The target is a nitroreductase/quinone reductase family protein from Mycobacteriaceae.

Target sequence: MRYSGAGGSLGASQPAVWAIRNVVAPVHRWIYRCSRGRVLARNILLLSTEGCRTGKVHTNPVFFLRDSDQFVICNVRPRNERTNPWVLNLRAHPTATVQIGADRITCDAHELEDAQVDRYWPRLVALWPAYREHYERSGDRTVFVLEPRV

Starting minibinder: SVEEILEELEEEEEESEEEIDPSYSYDFQTLLRHLLEFLKRVRKKIKEEGPTSPPALEAVAAEVAKEVYEENKLFMSKETADDFVAMFKNLLKQ

The two are predicted to dock like this:
Amino acid sequence: MRYSGAGGSLGASQPAVWAIRNVVAPVHRWIYRCSRGRVLARNILLLSTEGCRTGKVHTNPVFFLRDSDQFVICNVRPRNERTNPWVLNLRAHPTATVQIGADRITCDAHELEDAQVDRYWPRLVALWPAYREHYERSGDRTVFVLEPRV
Amino acid sequence: SVEEILEELEEEEEESEEEIDPSYSYDFQTLLRHLLEFLKRVRKKIKEEGPTSPPALEAVAAEVAKEVYEENKLFMSKETADDFVAMFKNLLKQ
């Protein structure tokens, strides 16, 4: 069954439309039909980062917290796994596009030091308890604050 | 209709077996697995129990979401399970 836009619109530029079709849709066609970008989980955004070697845009769904006008995103590497590509991309090129529903926002990314992470950690764990479970085993958490460009 | 909902759930079940992209973060892959398990169980209960009204369908979804949450609560929040139910309710309003 093809996603038609009934009850909703993708409301996005071509990269975001591609990301929805190729990242979200292969998993669940209902996500398109029932969701306006946030119904799947109320704290997921689409993060677009630039691959440091190719310049190619990569889009990944990630959990987020909102802090004032900024977004806080997190990755906890499970033990015995490689660092997630979007972490490496943001470290190499600290600019990202955030999509929440129809909104697309260009942001500067700022990686937090571990002491700064403590301010957000209880809220991140409440949002997604697996962060604590994985961190206890790997000791490897990475948090960025995404600051919208005006 | 119930029949349309069952058809959509069956279609999703077929597609999901091949669709979780390993390039997603582990957390997002985990979320999708929980969502797919939720939908699979909802479809099964609807077929077995034969609810016919929107409130009865919502009750099945709420029961299944609670089961999935209780089985996975070290790794997912109750808010996530509530979001699964909300998504199902939006489907019923089509």

All structures and binding effects here are computed, and none has been tested by experiment.

The first step is S77P, in a binder loop where serine rests against target P129. The predicted call is stronger binding, so this variant becomes the reference, the design on which the next step builds. Proline touches target W128 as well as P129, and the binder shifts, gaining a backbone hydrogen bond from its F75 to target A130. The ring probably adds nonpolar surface and stiffens the loop.

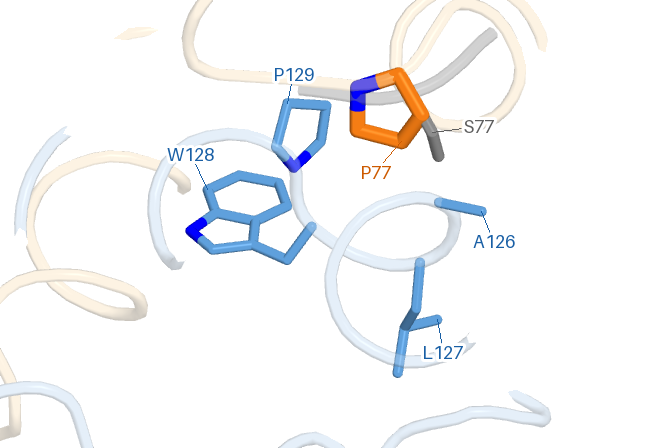
S77P, with the old side chain gray, the new one orange, and target A126, L127, W128 and P129 blue. The close-ups each come from a single predicted structure, whose polar contacts are dashed; the discussion ignores those that don't recur across predictions.

Next comes F28Y/L74K/M87D. Binder F28 touches target W30, I31 and P61, L74 touches target E133, and M87 touches target C34. Where these replacements are made, predicted affinity climbs, and all are kept. In the shifted complex, Y28 meets target P61, K74 stays on target E133, and D87 meets target V39. Lysine may suit its acidic neighbor, but no replacement can be credited alone.

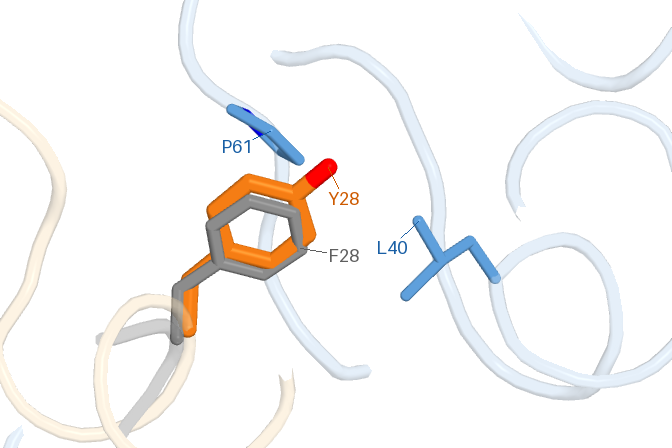
F28Y with target L40 and P61, the old binder overlaid on the new pose.

L39D/E79Y changes a helix 2 leucine lying on target W30 and a helix 4 glutamate lying on target R42. Were the binder to take on this pair, the expected result would be a large loss of binding, so the reference stands. The variant cannot be placed reliably on the target. Charging a hydrophobic position and removing an acid beside arginine could both be costly.

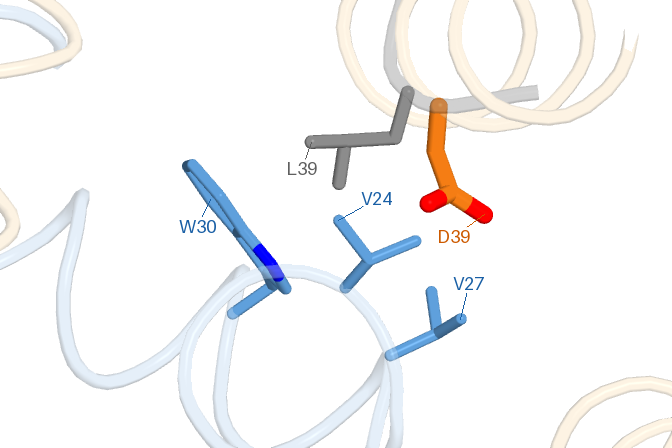
L39D overlaid on the earlier pose, with target V24, V27 and W30.

In L31I/A86Y, the original L31 sits against target L40, F63 and W128, while A86 has no consistent partner. If the pair is introduced, binding is predicted to weaken sharply, and neither is kept. The isoleucine retains target F63 and W128 but loses L40, and the tyrosine finds no lasting contact. Branching nearer the backbone may fit this hydrophobic patch poorly, though the tyrosine could also contribute.

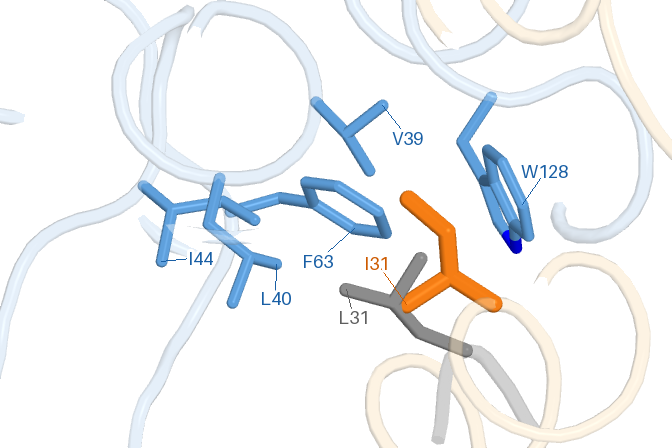
L31I with target L40, I44, F63 and W128.

A86V changes that same unengaged helix 4 alanine alone. The predicted call is essentially no effect on binding, and alanine stays. Valine also lacks a steady partner. This tolerance points toward L31I as the problem in the previous step, although tyrosine is much bulkier than valine.

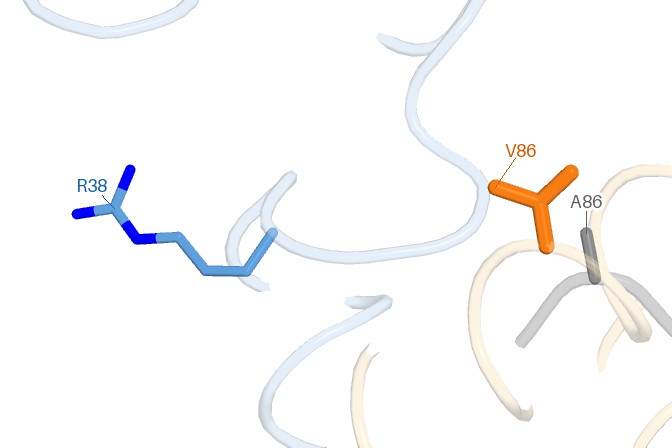
A86V with target R38.

S16T/F84M alters a helix 1 serine touching target V27 and a helix 4 phenylalanine touching target V39. Where both are made, modeled affinity rises, giving a new reference. T16 only grazes target R33, and M84 only grazes target L40. The binder repositions, however, forming salt bridges from its E12 to target R36 and R38 and from its E19 to target R33. The gain may owe more to this new seating than to direct contacts of either side chain.

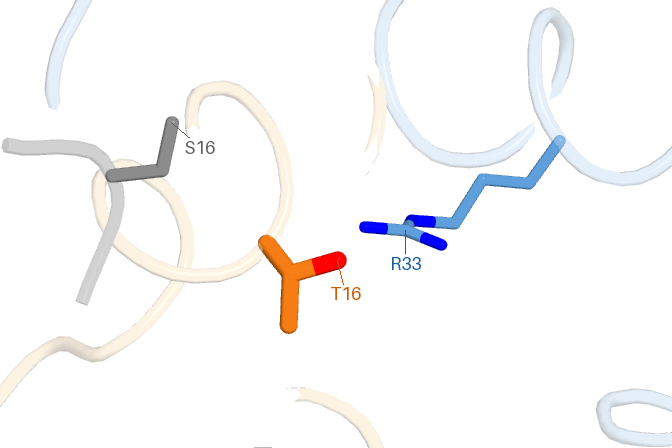
S16T with target R33, the old binder overlaid on the new pose.

The next step is L35F/Q94Y. Binder L35 leans on target L40, and the terminal Q94 brushes target R36. Were the binder to adopt both, predicted binding would fall steeply, so they are dropped. Neither ring holds a target contact, and the binder moves, separating its D83 from target L40 and its A86 from target V39. Phenylalanine may be too bulky here, but its effect is not isolated.

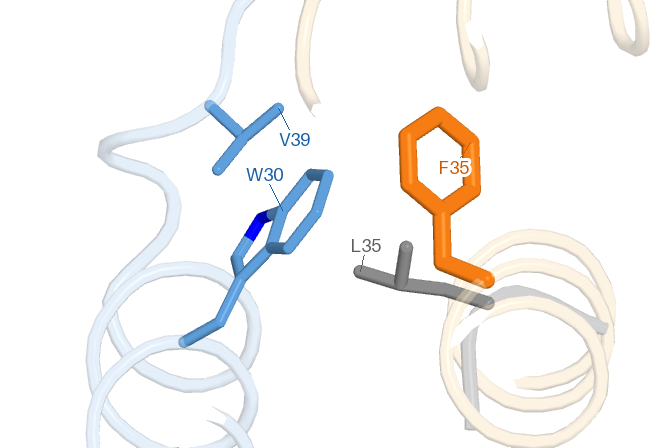
L35F with target W30 and V39, the old binder overlaid on the new pose.

Y24K replaces a loop tyrosine that lies against target P61. If it is introduced, binding is expected to weaken greatly, and tyrosine stays. No dependable bound arrangement emerges, so there are no new contacts to interpret. Aromatic rings stack well on proline, and a flexible, charged lysine is probably a poor substitute.

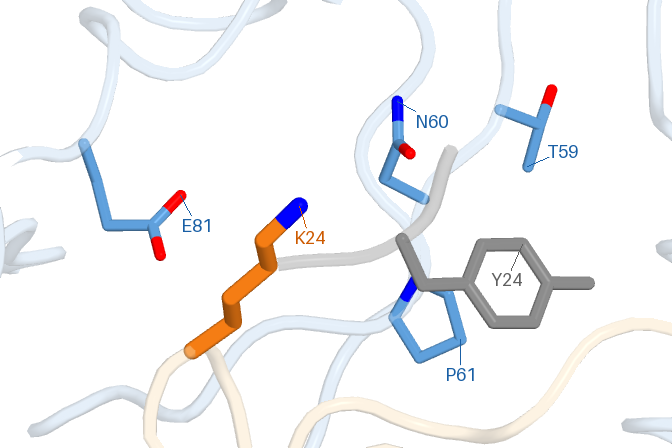
Y24K overlaid on the earlier pose, with target T59, N60, P61 and E81.

T30E changes a helix 2 threonine in contact with target W128. The prediction is enhanced binding, and E30 joins the reference. Glutamate still lies against target W128 and now hydrogen-bonds to it and to target H134, while binder D27 gives up its own bond to W128. Binder Y24 and S25 gain hydrogen bonds to target N84 and P61, respectively. The longer side chain likely brings an acceptor within reach of both rings' nitrogens.

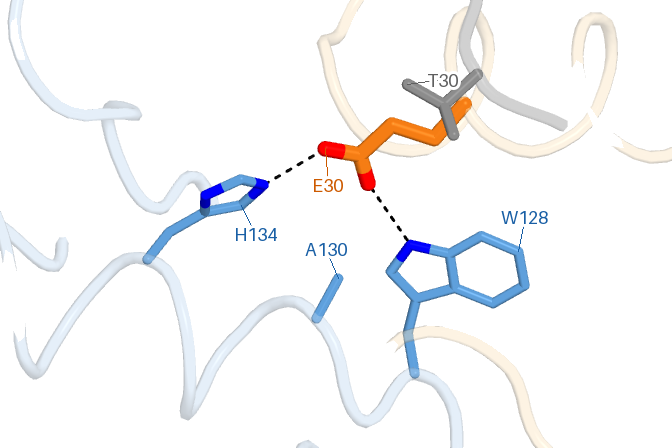
T30E with target W128, A130 and H134.

E12Q neutralizes a helix 1 glutamate that forms salt bridges with target R29, R33 and R38. Where it is made, computed affinity is about preserved, and the reference keeps E12. Glutamine hydrogen-bonds to target R38. The salt bridges apparently add little, perhaps because water competes for these charges.

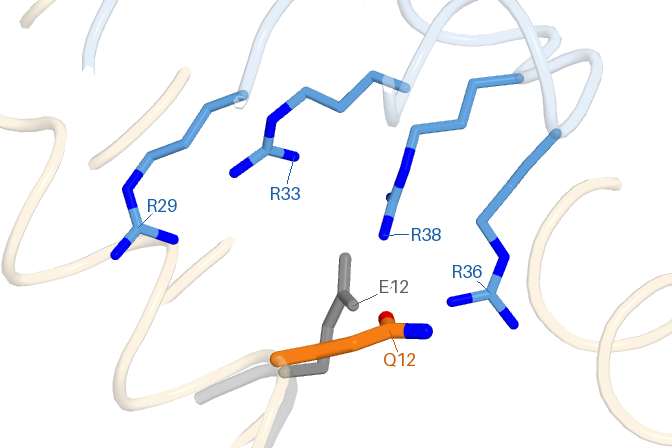
E12Q with target R29, R33, R36 and R38.

E12L/D83I/D87F removes that same arginine-facing glutamate and two helix 4 aspartates. Binder D83 touches target V39 and L40 and pairs with R42, while binder D87 touches target R38 and V39 and hydrogen-bonds to the backbone of V39 and L40. Were the binder to take on all three, the result would be a large predicted loss, so none is kept. The binder shifts, L12 has no regular partner, I83 meets target S35 and L40, and F87 meets target W30 and C34. The new nonpolar contacts seem not to repay the lost polar ones.

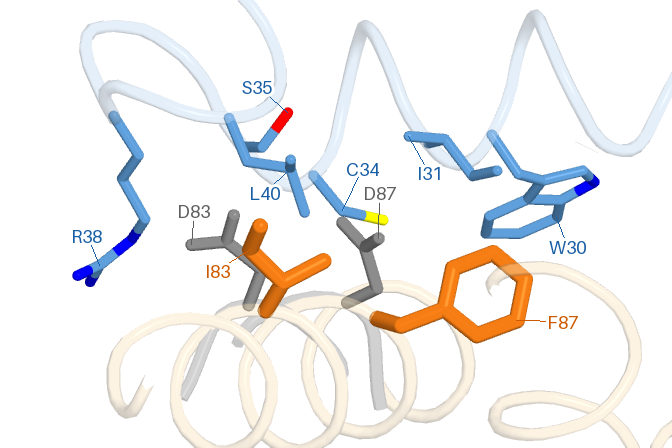
D83I and D87F with target W30, C34, S35 and L40, the old binder overlaid on the new pose.

L31F/P77I/D87G replaces the leucine on target L40, F63 and W128, the proline on target W128 and P129, and the aspartate bonded to the target backbone at V39 and L40. If these go in, modeled binding becomes far weaker, and the reference is unchanged. In a displaced arrangement, F31 touches target I31 and L40, I77 keeps only target P129, and G87 skims the surface. Lost packing on target W128 and lost hydrogen bonds are both plausible causes.

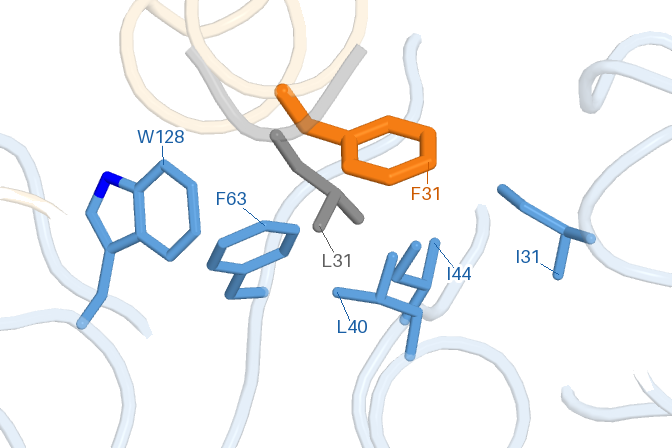
L31F with target I31, L40, F63 and W128.

Y28F/D87M restores two starting residues. Binder Y28 now touches target W30, I44 and P61, and D87 holds the target backbone at V39 and L40. The predicted call is reduced binding, so the pair is set aside. F28 keeps the tyrosine's partners, whereas M87 has no persistent contact. This suggests that the aspartate matters more, though neither replacement is tested alone.

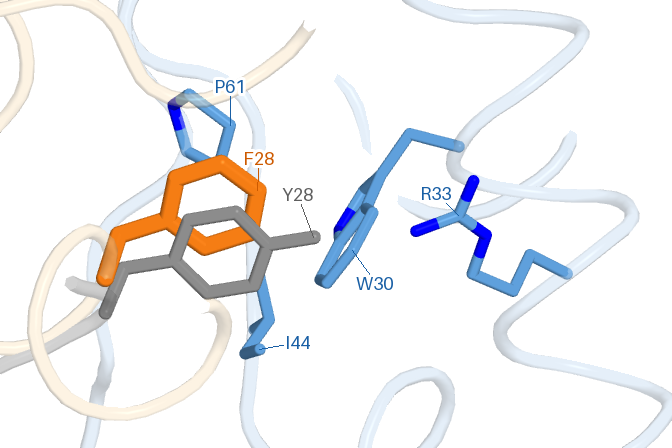
Y28F with target W30, I44 and P61.

D27V alters a helix 2 aspartate nestled among target F63, W128 and Y131, with hydrogen bonds to Y131 and the F63 backbone. Where it is made, predicted affinity drops, and aspartate stays. Valine touches the same residues, but its side chain cannot hydrogen-bond. Despite its aromatic walls, this site seems to favor an acceptor.

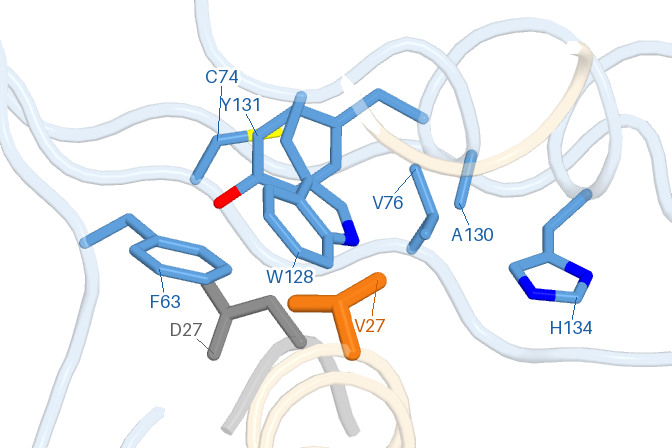
D27V with target F63, W128 and Y131.

S25F/F75I changes two loop residues. Binder S25 touches target V62 and hydrogen-bonds to W86 and the P61 backbone, while binder F75 rests on target A130 and E133 and shares a backbone hydrogen bond with A130. Were both adopted, binding would be expected to suffer badly, and neither is carried forward. The binder moves, F25 touches only target P61, and I75 keeps its neighbors without the backbone bond. A large ring probably crowds the serine's site, though either replacement could be responsible.

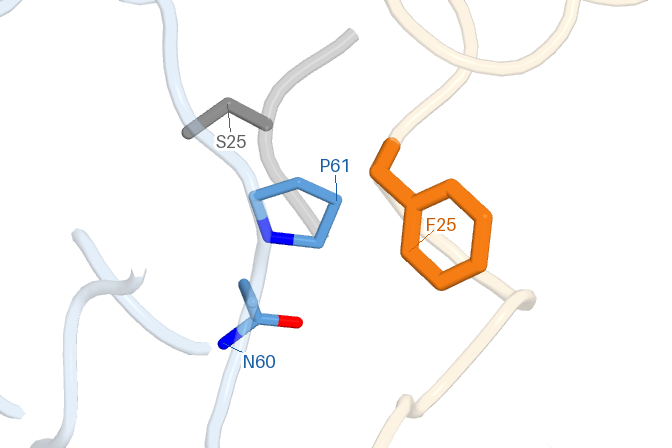
S25F with target N60 and P61, the old binder overlaid on the new pose.

K74Y replaces a loop lysine lying against target E133. If it is introduced, predicted binding stays about the same, and the reference keeps lysine. Tyrosine also rests on target E133, suggesting that positive charge is not essential here.

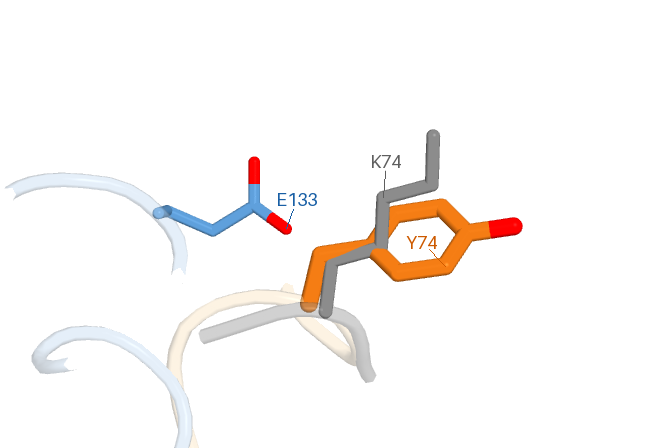
K74Y with target E133.

The best design carries S16T/F28Y/T30E/L74K/S77P/F84M/M87D. It is predicted to bind far better than the start, and its interface is modeled with confidence.

Final sequence: SVEEILEELEEEEEETEEEIDPSYSYDYQELLRHLLEFLKRVRKKIKEEGPTSPPALEAVAAEVAKEVYEENKKFMPKETADDMVADFKNLLKQ

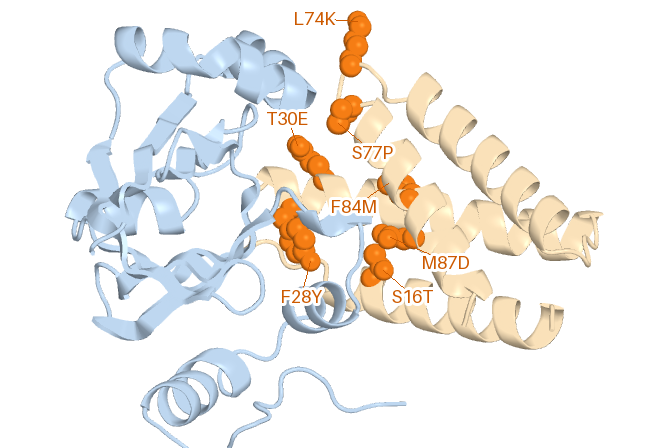
The final complex, with the target pale blue, the binder pale orange, and side chains that differ from the start as orange spheres.

The predictions favor an interface centered on binder helix 2 and the loop before it: an aromatic residue at 24 against target P61, aspartate at 27 for target Y131 and the F63 backbone, and glutamate at 30 for target W128 and H134. They also favor proline at binder position 77, against target W128 and P129. Each of these preferences rests on a single replacement.

Combined replacements give less certain support to a small hydrogen-bonding residue at binder position 25, leucines at 31 and 35 on the hydrophobic patch around target L40, and acids at 79, 83 and 87 facing target R42 and the V39 and L40 backbone. Binder positions 12, 74 and 86 tolerate glutamine, tyrosine and valine, respectively. The predictions argue against lysine at 24 and against trading the hydrogen-bonding acids for nonpolar side chains. More tentatively, they disfavor bulky rings at 25, 31 or 35, isoleucine at 31 and aspartate at 39.